Mutations in a minibinder designed against prefoldin subunit beta

The target is prefoldin subunit beta from Thermoprotei.

Target sequence: MSEQRLPPEVQQLIAQYQAMRESYVKVDSELKLVEAEISEIDNVLENLQYLQDSTEVYKLIGQVLVKKSKDEVVKELQERKELLSLKKEKYRKQLEVLSRQLADLESKIREVLSKYGFATQKQT

Starting binder sequence: GISARQLKEAKQLIKEIMKKQGVAFYIDGEYAPTPRGQIRSLIAVLEAVRPPEYDEAKAILEALLAQ

Modelled complex:
């Protein structure tokens, strides 16, 4: 059965749910990217521990190479990780809010559908 | 397009090649946020160092960009 036969009020609630769901997916995708970058930073920091003193370290800024000392790289990556950890927590809190709002909207849709189905049965 | 697995494998390949040349590197994700951008960064380190594996490694990276 098509949703096109639903009352306008229900169709509007479903559209709101779908839009909010899309927002959830976008924020979740951003969170996964942040988590991946944190994991990559952790890997680099671990590998730096085992570098020989003669090893040249380069930071790649787009297509530009900038020579860095090991100490500079460790400091920069630790600072970057701290910023990313704050961003990760921000996104996690956003997803918690969106999850509660989606659950509330789903409950409203079910409530309205139940009342409409009861009214439809009386007309039969 | 370039999958996350393909990007990870490309990074590992270049890391191993550069390790033999006494070079370590990392990509600043702020300035190369896309897989294609990161592949271009890897090509840039190949150009700067020009290791013995240059021709083969560059061909692999350019094939990924051609997808």
């Amino acid at each position: 059965m098509s949703e096109q036969r639903l009352p306008p009020e229900v169709q509007q609630l479903i559209a709101q749910y779908q839009a909010m769901r899309e927002s959830y997916v976008k924020v979740d995708s951003e969170l996964k990217l942040v988590e991946a970058e944190i994991s990559e930073i952790d890997n680099v920091l671990e590998n730096l521990q085992y570098l020989q003193d003669s090893t040249e370290v380069y930071k790649l800024i787009g297509q530009v190479l900038v020579k860095k000392s090991k100490d500079e790289v460790v400091k920069e990556l630790q600072e970057r990780k701290e910023l990313l950890s704050l961003k990760k927590e921000k996104y996690r809190k956003q997803l918690e809010v969106l999850s509660r709002q989606l659950a509330d909207l789903e409950s409203k849709i079910r409530e309205v559908l139940s009342k409409y189905g009861f009214a439809t049965q009386k007309q039969t | 397009g370039i999958s996350a697995r393909q990007l990870k494998e490309a990074k590992q390949l270049i890391k191993e090649i550069m390790k033999k040349q006494g070079v370590a590197f990392y990509i600043d994700g702020e300035y190369a946020p896309t897989p294609r951008g990161q592949i271009r960064s890897l090509i840039a380190v190949l150009e700067a160092v020009r290791p013995p594996e240059y021709d083969e490694a560059k061909a692999i990276l350019e094939a990924l960009l051609a997808q």

All structures and binding effects described here are computed predictions, not measurements.

A44F enlarges a residue in the binder's second helix that rests against target Q63. Is the predicted effect on affinity positive, negative, or null?

Result: Negative, so the starting design remains the baseline. The variant cannot be placed reliably on the target, leaving its contacts unknown. A phenyl ring may need more room than this spot offers.

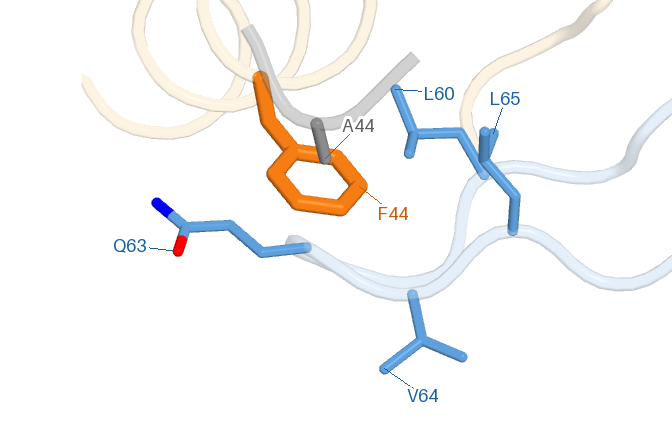
A44F near target L60, Q63, V64 and L65, with the old side chain in gray, the new one in orange and target residues in blue. Dashes in these pictures mark polar contacts in a single prediction; the text follows the consensus of the predictions, so the two can differ.

Y26R/E30R introduces two arginines. Y26, on the binder's strand, touches target V44, K59, V73 and L77, hydrogen-bonds to target E76, and pairs its backbone with target Y58 and L60. Binder loop residue E30 forms a salt bridge with target R80. What happens to the bound state?

Result: It is predicted to be strongly destabilised, and no dependable pose emerges. Putting a charge among the hydrophobic neighbours of Y26 is a plausible cause, though this variant alone cannot separate the mutations.

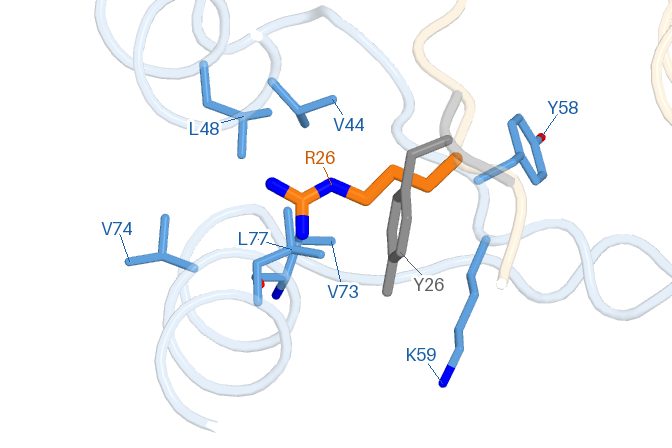
Y26R laid onto the baseline pose, with target residues including V44, K59, V73 and L77.

S41A removes a hydroxyl from the binder's second helix, where S41 lies against target L60 and hydrogen-bonds to the backbone of target G62. Does this favour or disfavour binding?

Result: It heavily disfavours predicted binding, and the binder's placement becomes uncertain. Alanine is close to serine in size but has no hydrogen-bonding side chain, which suggests that the link to target G62 is an important anchor.

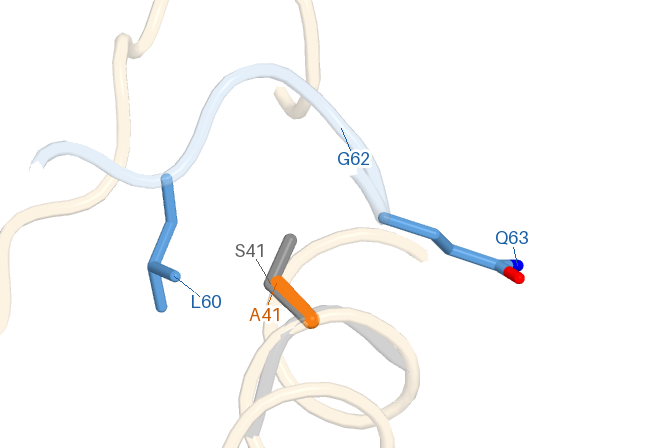
S41A laid onto the baseline pose, beside target L60, G62 and Q63.

A44Q replaces the binder's methyl group next to target Q63 with a longer, polar side chain. Is this variant a better binder than the baseline?

Result: No, it is predicted to be poorer, with no trustworthy bound arrangement. Since both an aromatic ring and a flexible amide do worse than alanine, size is the likely problem.

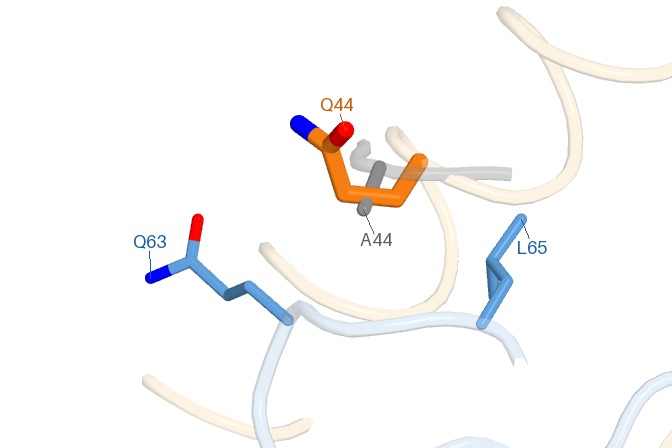
A44Q with target Q63 and L65.

K11H alters the binder's first helix, where K11 makes a salt bridge with target E40. Is the effect on affinity positive, negative, or null?

Result: Essentially null in the prediction, so K11 stays. The shorter, mostly neutral histidine finds no lasting partner, and binder V45 loses touch with target L65. Apparently neither lost interaction contributes much here.

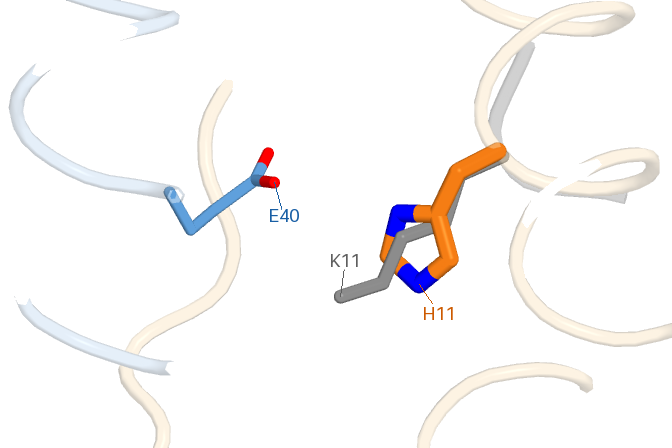
K11H with target E40.

R40Y puts an aromatic ring in the binder's second helix, replacing an arginine that leans on target Q63. How would you characterise the impact on the bound state?

Result: Its computed stability is about the same, and the baseline stands. The tyrosine still meets target Q63, while binder Y26 loses contact with target V44. The contact at Q63 seems not to require a positive charge.

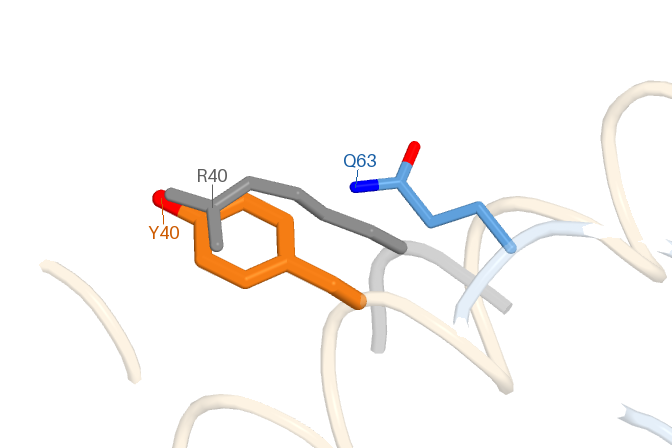
R40Y with target Q63.

E47D shortens an acidic residue in the binder's second helix that has no consistent contact with the target. Does it favour or disfavour binding?

Result: It is predicted to do neither, and is not kept. Aspartate also stays out of the interface, so the target probably sees little difference between the two acids.

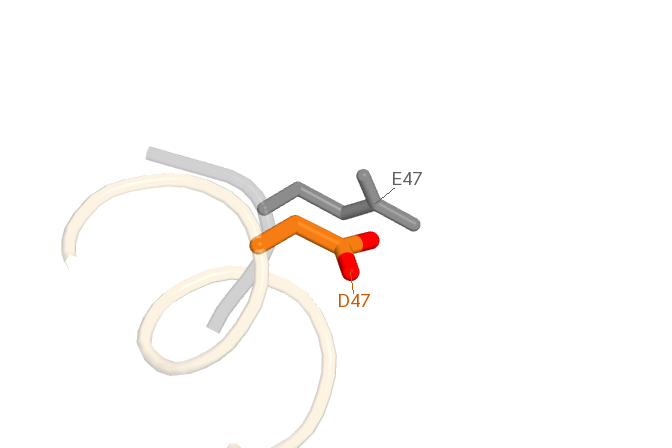
E47D, with no target residue near enough to draw.

V23M lengthens a hydrophobic residue in the loop before the binder's strand, where valine touches target Y58. Does the variant bind better than the baseline?

Result: No, the two are predicted to be on par, and V23 remains. Methionine meets the same target ring, suggesting that either side chain supplies enough nonpolar surface.

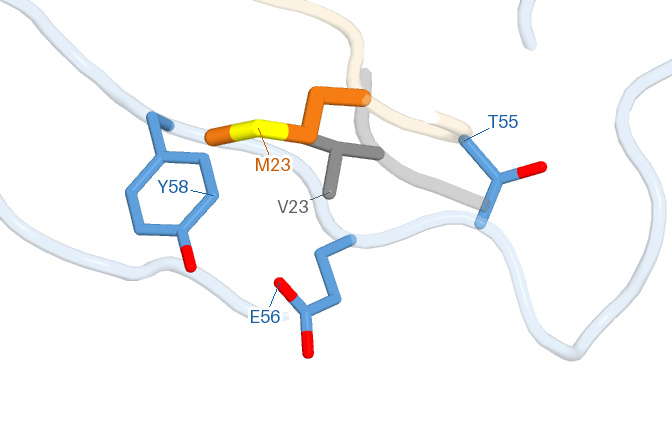
V23M near target T55, E56 and Y58.

F25V shrinks a residue on the binder's strand whose ring lies against target Y58 and L60. Is the effect on affinity positive, negative, or null?

Result: Negative by a wide predicted margin, with no well-defined pose. Valine generally suits strands, so the likelier problem is reach: it is probably too short to cover the hydrophobic surface that phenylalanine spans.

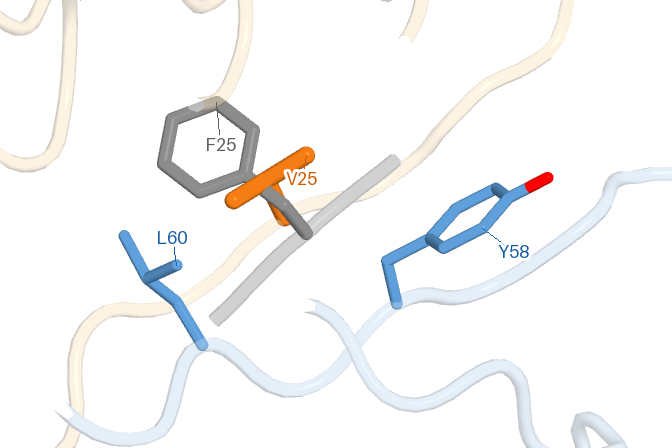
F25V with target Y58 and L60.

Y26T places a small polar residue on the binder's strand, removing the ring that contacts target V44, K59, V73 and L77 and the hydrogen bond to target E76. How does the bound state respond?

Result: It is destabilised in the model, and the new contacts cannot be assigned. Threonine could in principle keep the backbone pairing, but it probably cannot reach across to the target's helices as tyrosine does.

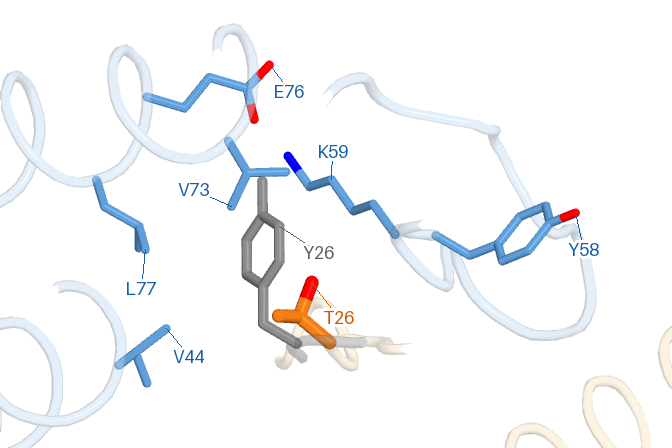
Y26T among target V44, Y58, K59, V73, E76 and L77.

V23W/E30Y puts aromatic residues in the loops on either side of the binder's strand. V23 touches target Y58, and E30 pairs with the charge of target R80. Is binding favoured or disfavoured?

Result: Predicted binding is disfavoured, and the docking is unreliable. Tryptophan may be too bulky where the more flexible methionine is tolerated, but the tyrosine could also be responsible.

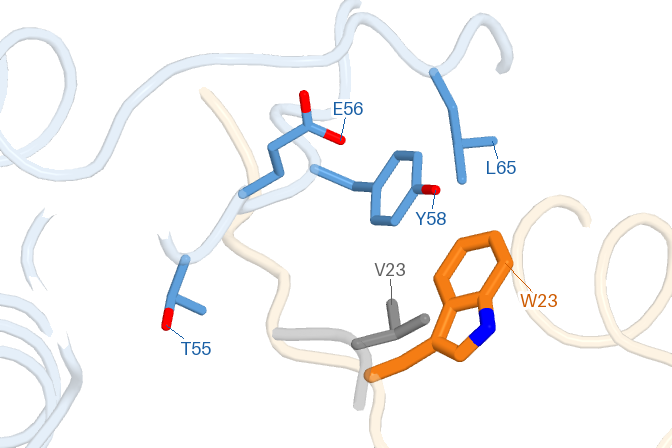
V23W near target T55, E56, Y58 and L65.

Y31E/S41A replaces a binder loop tyrosine that rests on target I61, along with the serine that contacts target L60 and G62. Is this a better binder than the baseline?

Result: No, it is predicted to be far poorer and has no convincing pose. S41A already carries a large penalty alone, so the cost of offering a charge to the hydrophobic target I61 remains unknown.

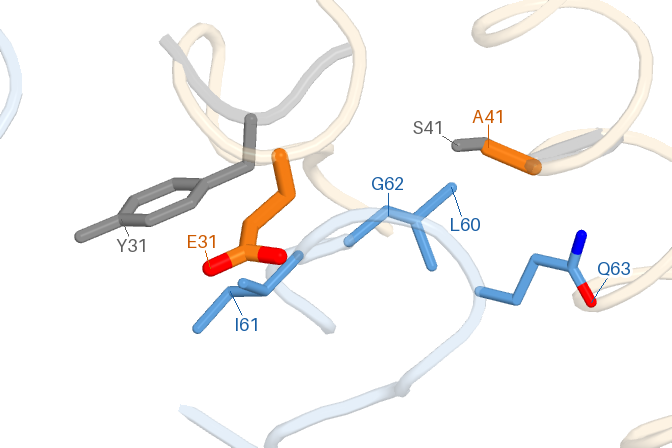
Y31E/S41A laid onto the baseline pose, with target L60, I61, G62 and Q63.

Y26R, now on its own, replaces the binder tyrosine that sits among target V44, K59, V73 and L77. Is the effect on affinity positive, negative, or null?

Result: Strongly negative in the prediction, with the binding geometry unresolved. This mutation is therefore enough to account for the large loss with Y26R/E30R. Arginine fares worse than threonine, plausibly because it removes the ring and also brings a charge into a largely nonpolar site.

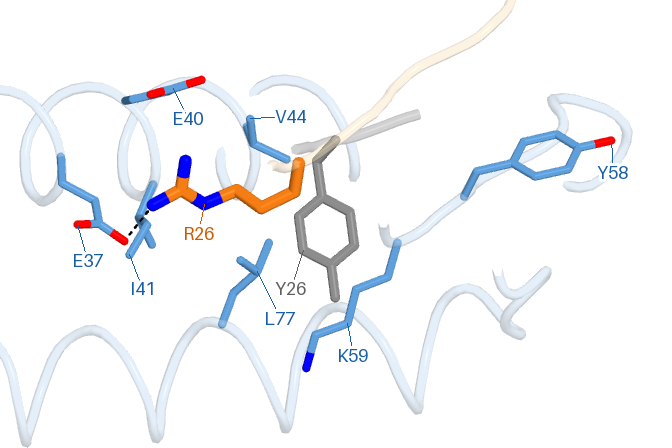
Y26R with target residues including E40, V44, K59 and L77.

K15R exchanges one positive residue for another in the binder's first helix, where the lysine has no regular target partner. What is the impact on the bound state?

Result: It is predicted to be stabilised, and this variant becomes the baseline. Binder R15 forms a salt bridge with target E40. With the charge unchanged, the gain probably comes from arginine's longer reach and its flat guanidinium group, which pairs well with a carboxylate.

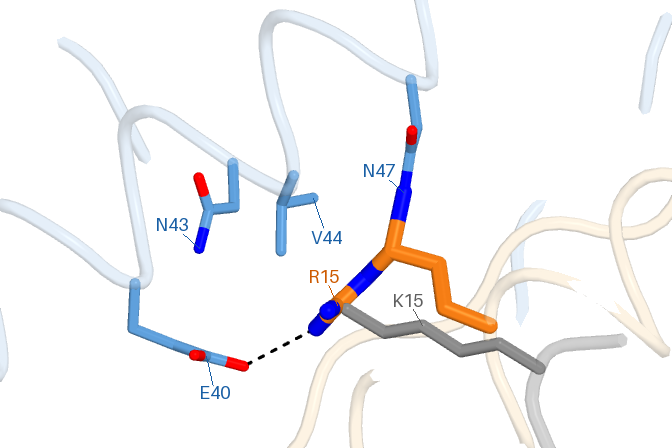
K15R near target E40, N43, V44 and N47.

Y26D/R40L changes the binder's strand and second helix. In the current baseline, Y26 touches target K59 and L77 and shares backbone hydrogen bonds with target Y58 and L60, while R40 meets target Q63. Does the pair favour or disfavour binding?

Result: It sharply disfavours modelled binding, leaving no credible pose. Aspartate is the likelier culprit, being short and charged at a position already sensitive to substitution, whereas binder position 40 tolerates tyrosine. Neither mutation is tested alone, however.

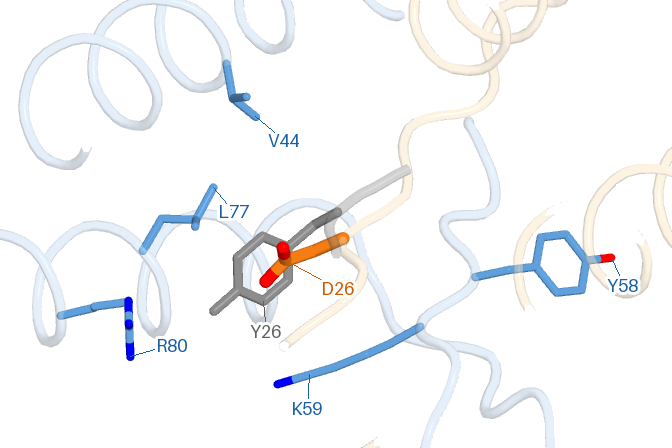
Y26D among target V44, Y58, K59, L77 and R80.

E30R reverses the charge of a binder loop residue that now only grazes target R80. Is the variant a better binder than the baseline?

Result: Yes, it is predicted to be better, and E30R is carried forward with K15R. The new arginine lies against target R80, close to the positive charges of both that residue and target K59, while binder F25 loses contact with target L60. Arginines can stack despite their like charges, but these contacts do not readily explain the gain.

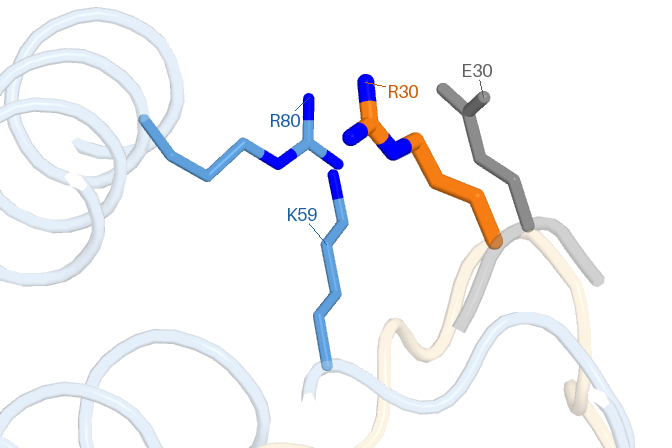
E30R with target K59 and R80.

G22L adds a side chain in the loop before the binder's strand, where glycine makes only marginal contact with target T55. Is the effect on affinity positive, negative, or null?

Result: About null as computed, so G22 stays. Leucine touches target Q52 and makes a backbone hydrogen bond with target E56. Elsewhere, binder A48 gains contact with target L65 and binder R15 loses contact with target N47. These changes may offset one another, or each may simply matter little.

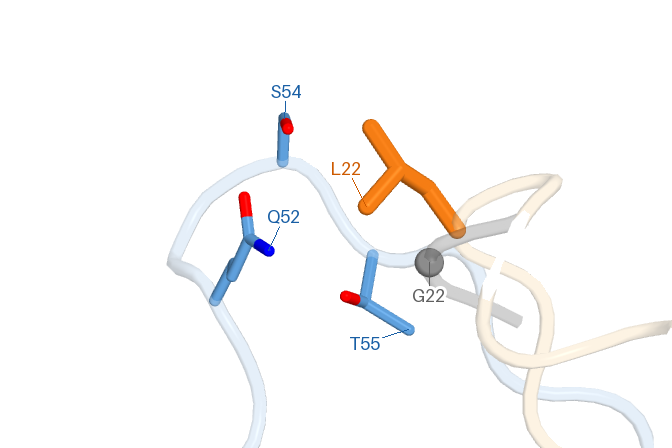
G22L near target Q52, S54 and T55.

K11I/G29P replaces the binder's first-helix lysine that touches and forms a salt bridge with target E40, together with a loop glycine that has no persistent target contact. How is the bound state affected?

Result: It is stabilised in the prediction, and both mutations join the baseline. Binder I11 only brushes target E40, while binder P29 settles against target E37. Proline may stiffen the loop as well as add contact, and binder R15 may make the lysine's salt bridge dispensable, but neither mutation can be credited separately.

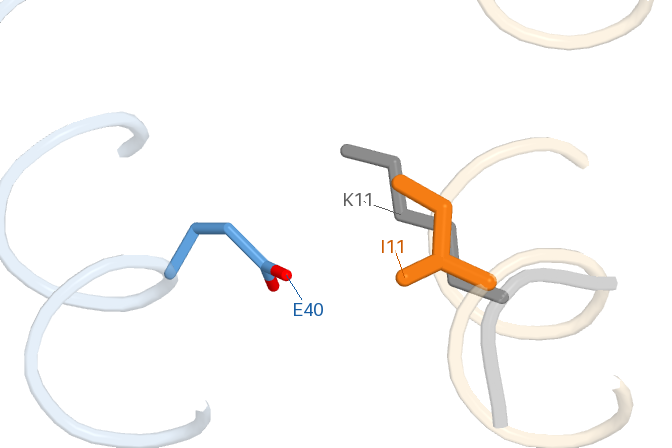
K11I with target E40.

Y26F/D28E removes a hydroxyl from the binder's strand and lengthens an acid in the following loop. Y26 touches target V44, K59 and L77 and pairs with the backbone of target Y58 and L60. D28 lies against target K59 in a salt bridge, makes a backbone hydrogen bond with target L60, and sits near the like charge of target E76. Do these mutations favour or disfavour binding?

Result: They greatly disfavour predicted binding and are not kept. Yet both positions retain their interactions, binder F26 adds target V73, binder F25 regains target L60, and binder R30 is no longer close to the charges of target K59 and R80. The contacts do not explain the loss, which could stem from either mutation or both.

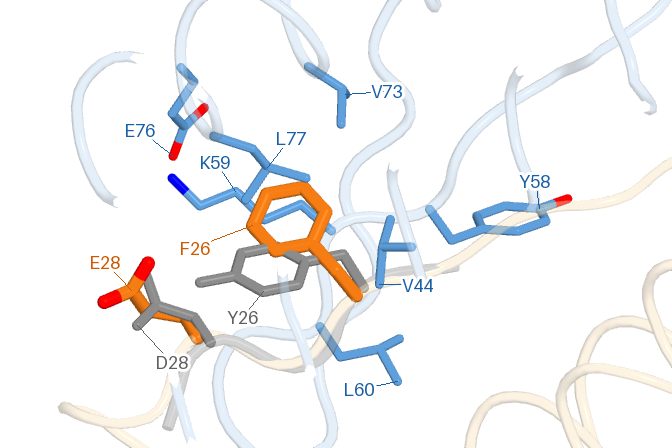
Y26F/D28E with target residues including V44, K59, L60, V73, E76 and L77.

The best design overall carries K11I/K15R/G29P/E30R and is predicted to bind far better than the starting binder, with a confidently modelled interface.

Final binder sequence: GISARQLKEAIQLIREIMKKQGVAFYIDPRYAPTPRGQIRSLIAVLEAVRPPEYDEAKAILEALLAQ

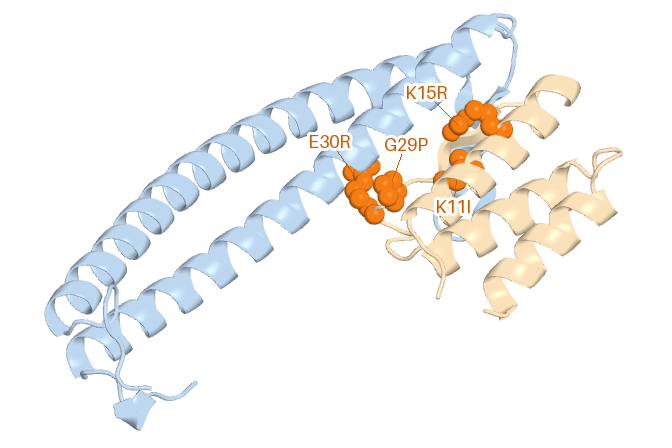
The final complex, with the target in pale blue, the binder in pale orange and side chains that differ from the start as orange spheres.

What does this target want from a binder? The predictions favour a strand that pairs with the target's own, using the backbone of binder A24, Y26 and D28 to hold target Y58 and L60. They favour aromatic side chains along it, with F25 against target Y58 and Y26 reaching target V44, K59 and L77, followed by D28 in a salt bridge with target K59. On the binder's second helix they favour small residues: S41 to hydrogen-bond with the backbone of target G62, and A44 to fit beside target Q63.

Around that core, the predictions favour arginine at binder position 15, facing target E40, arginine at position 30 despite its positive neighbours, and I11 with P29 as a pair. There is some freedom at binder positions 22, 23, 40 and 47, where the single mutations tried change little.

The predictions argue against shrinking binder F25, putting a small or charged residue in place of Y26, removing the hydroxyl of S41, or enlarging A44. They also disfavour V23W/E30Y and, much more strongly, Y26F/D28E, which shows that conservative mutations with preserved contacts can still weaken predicted binding.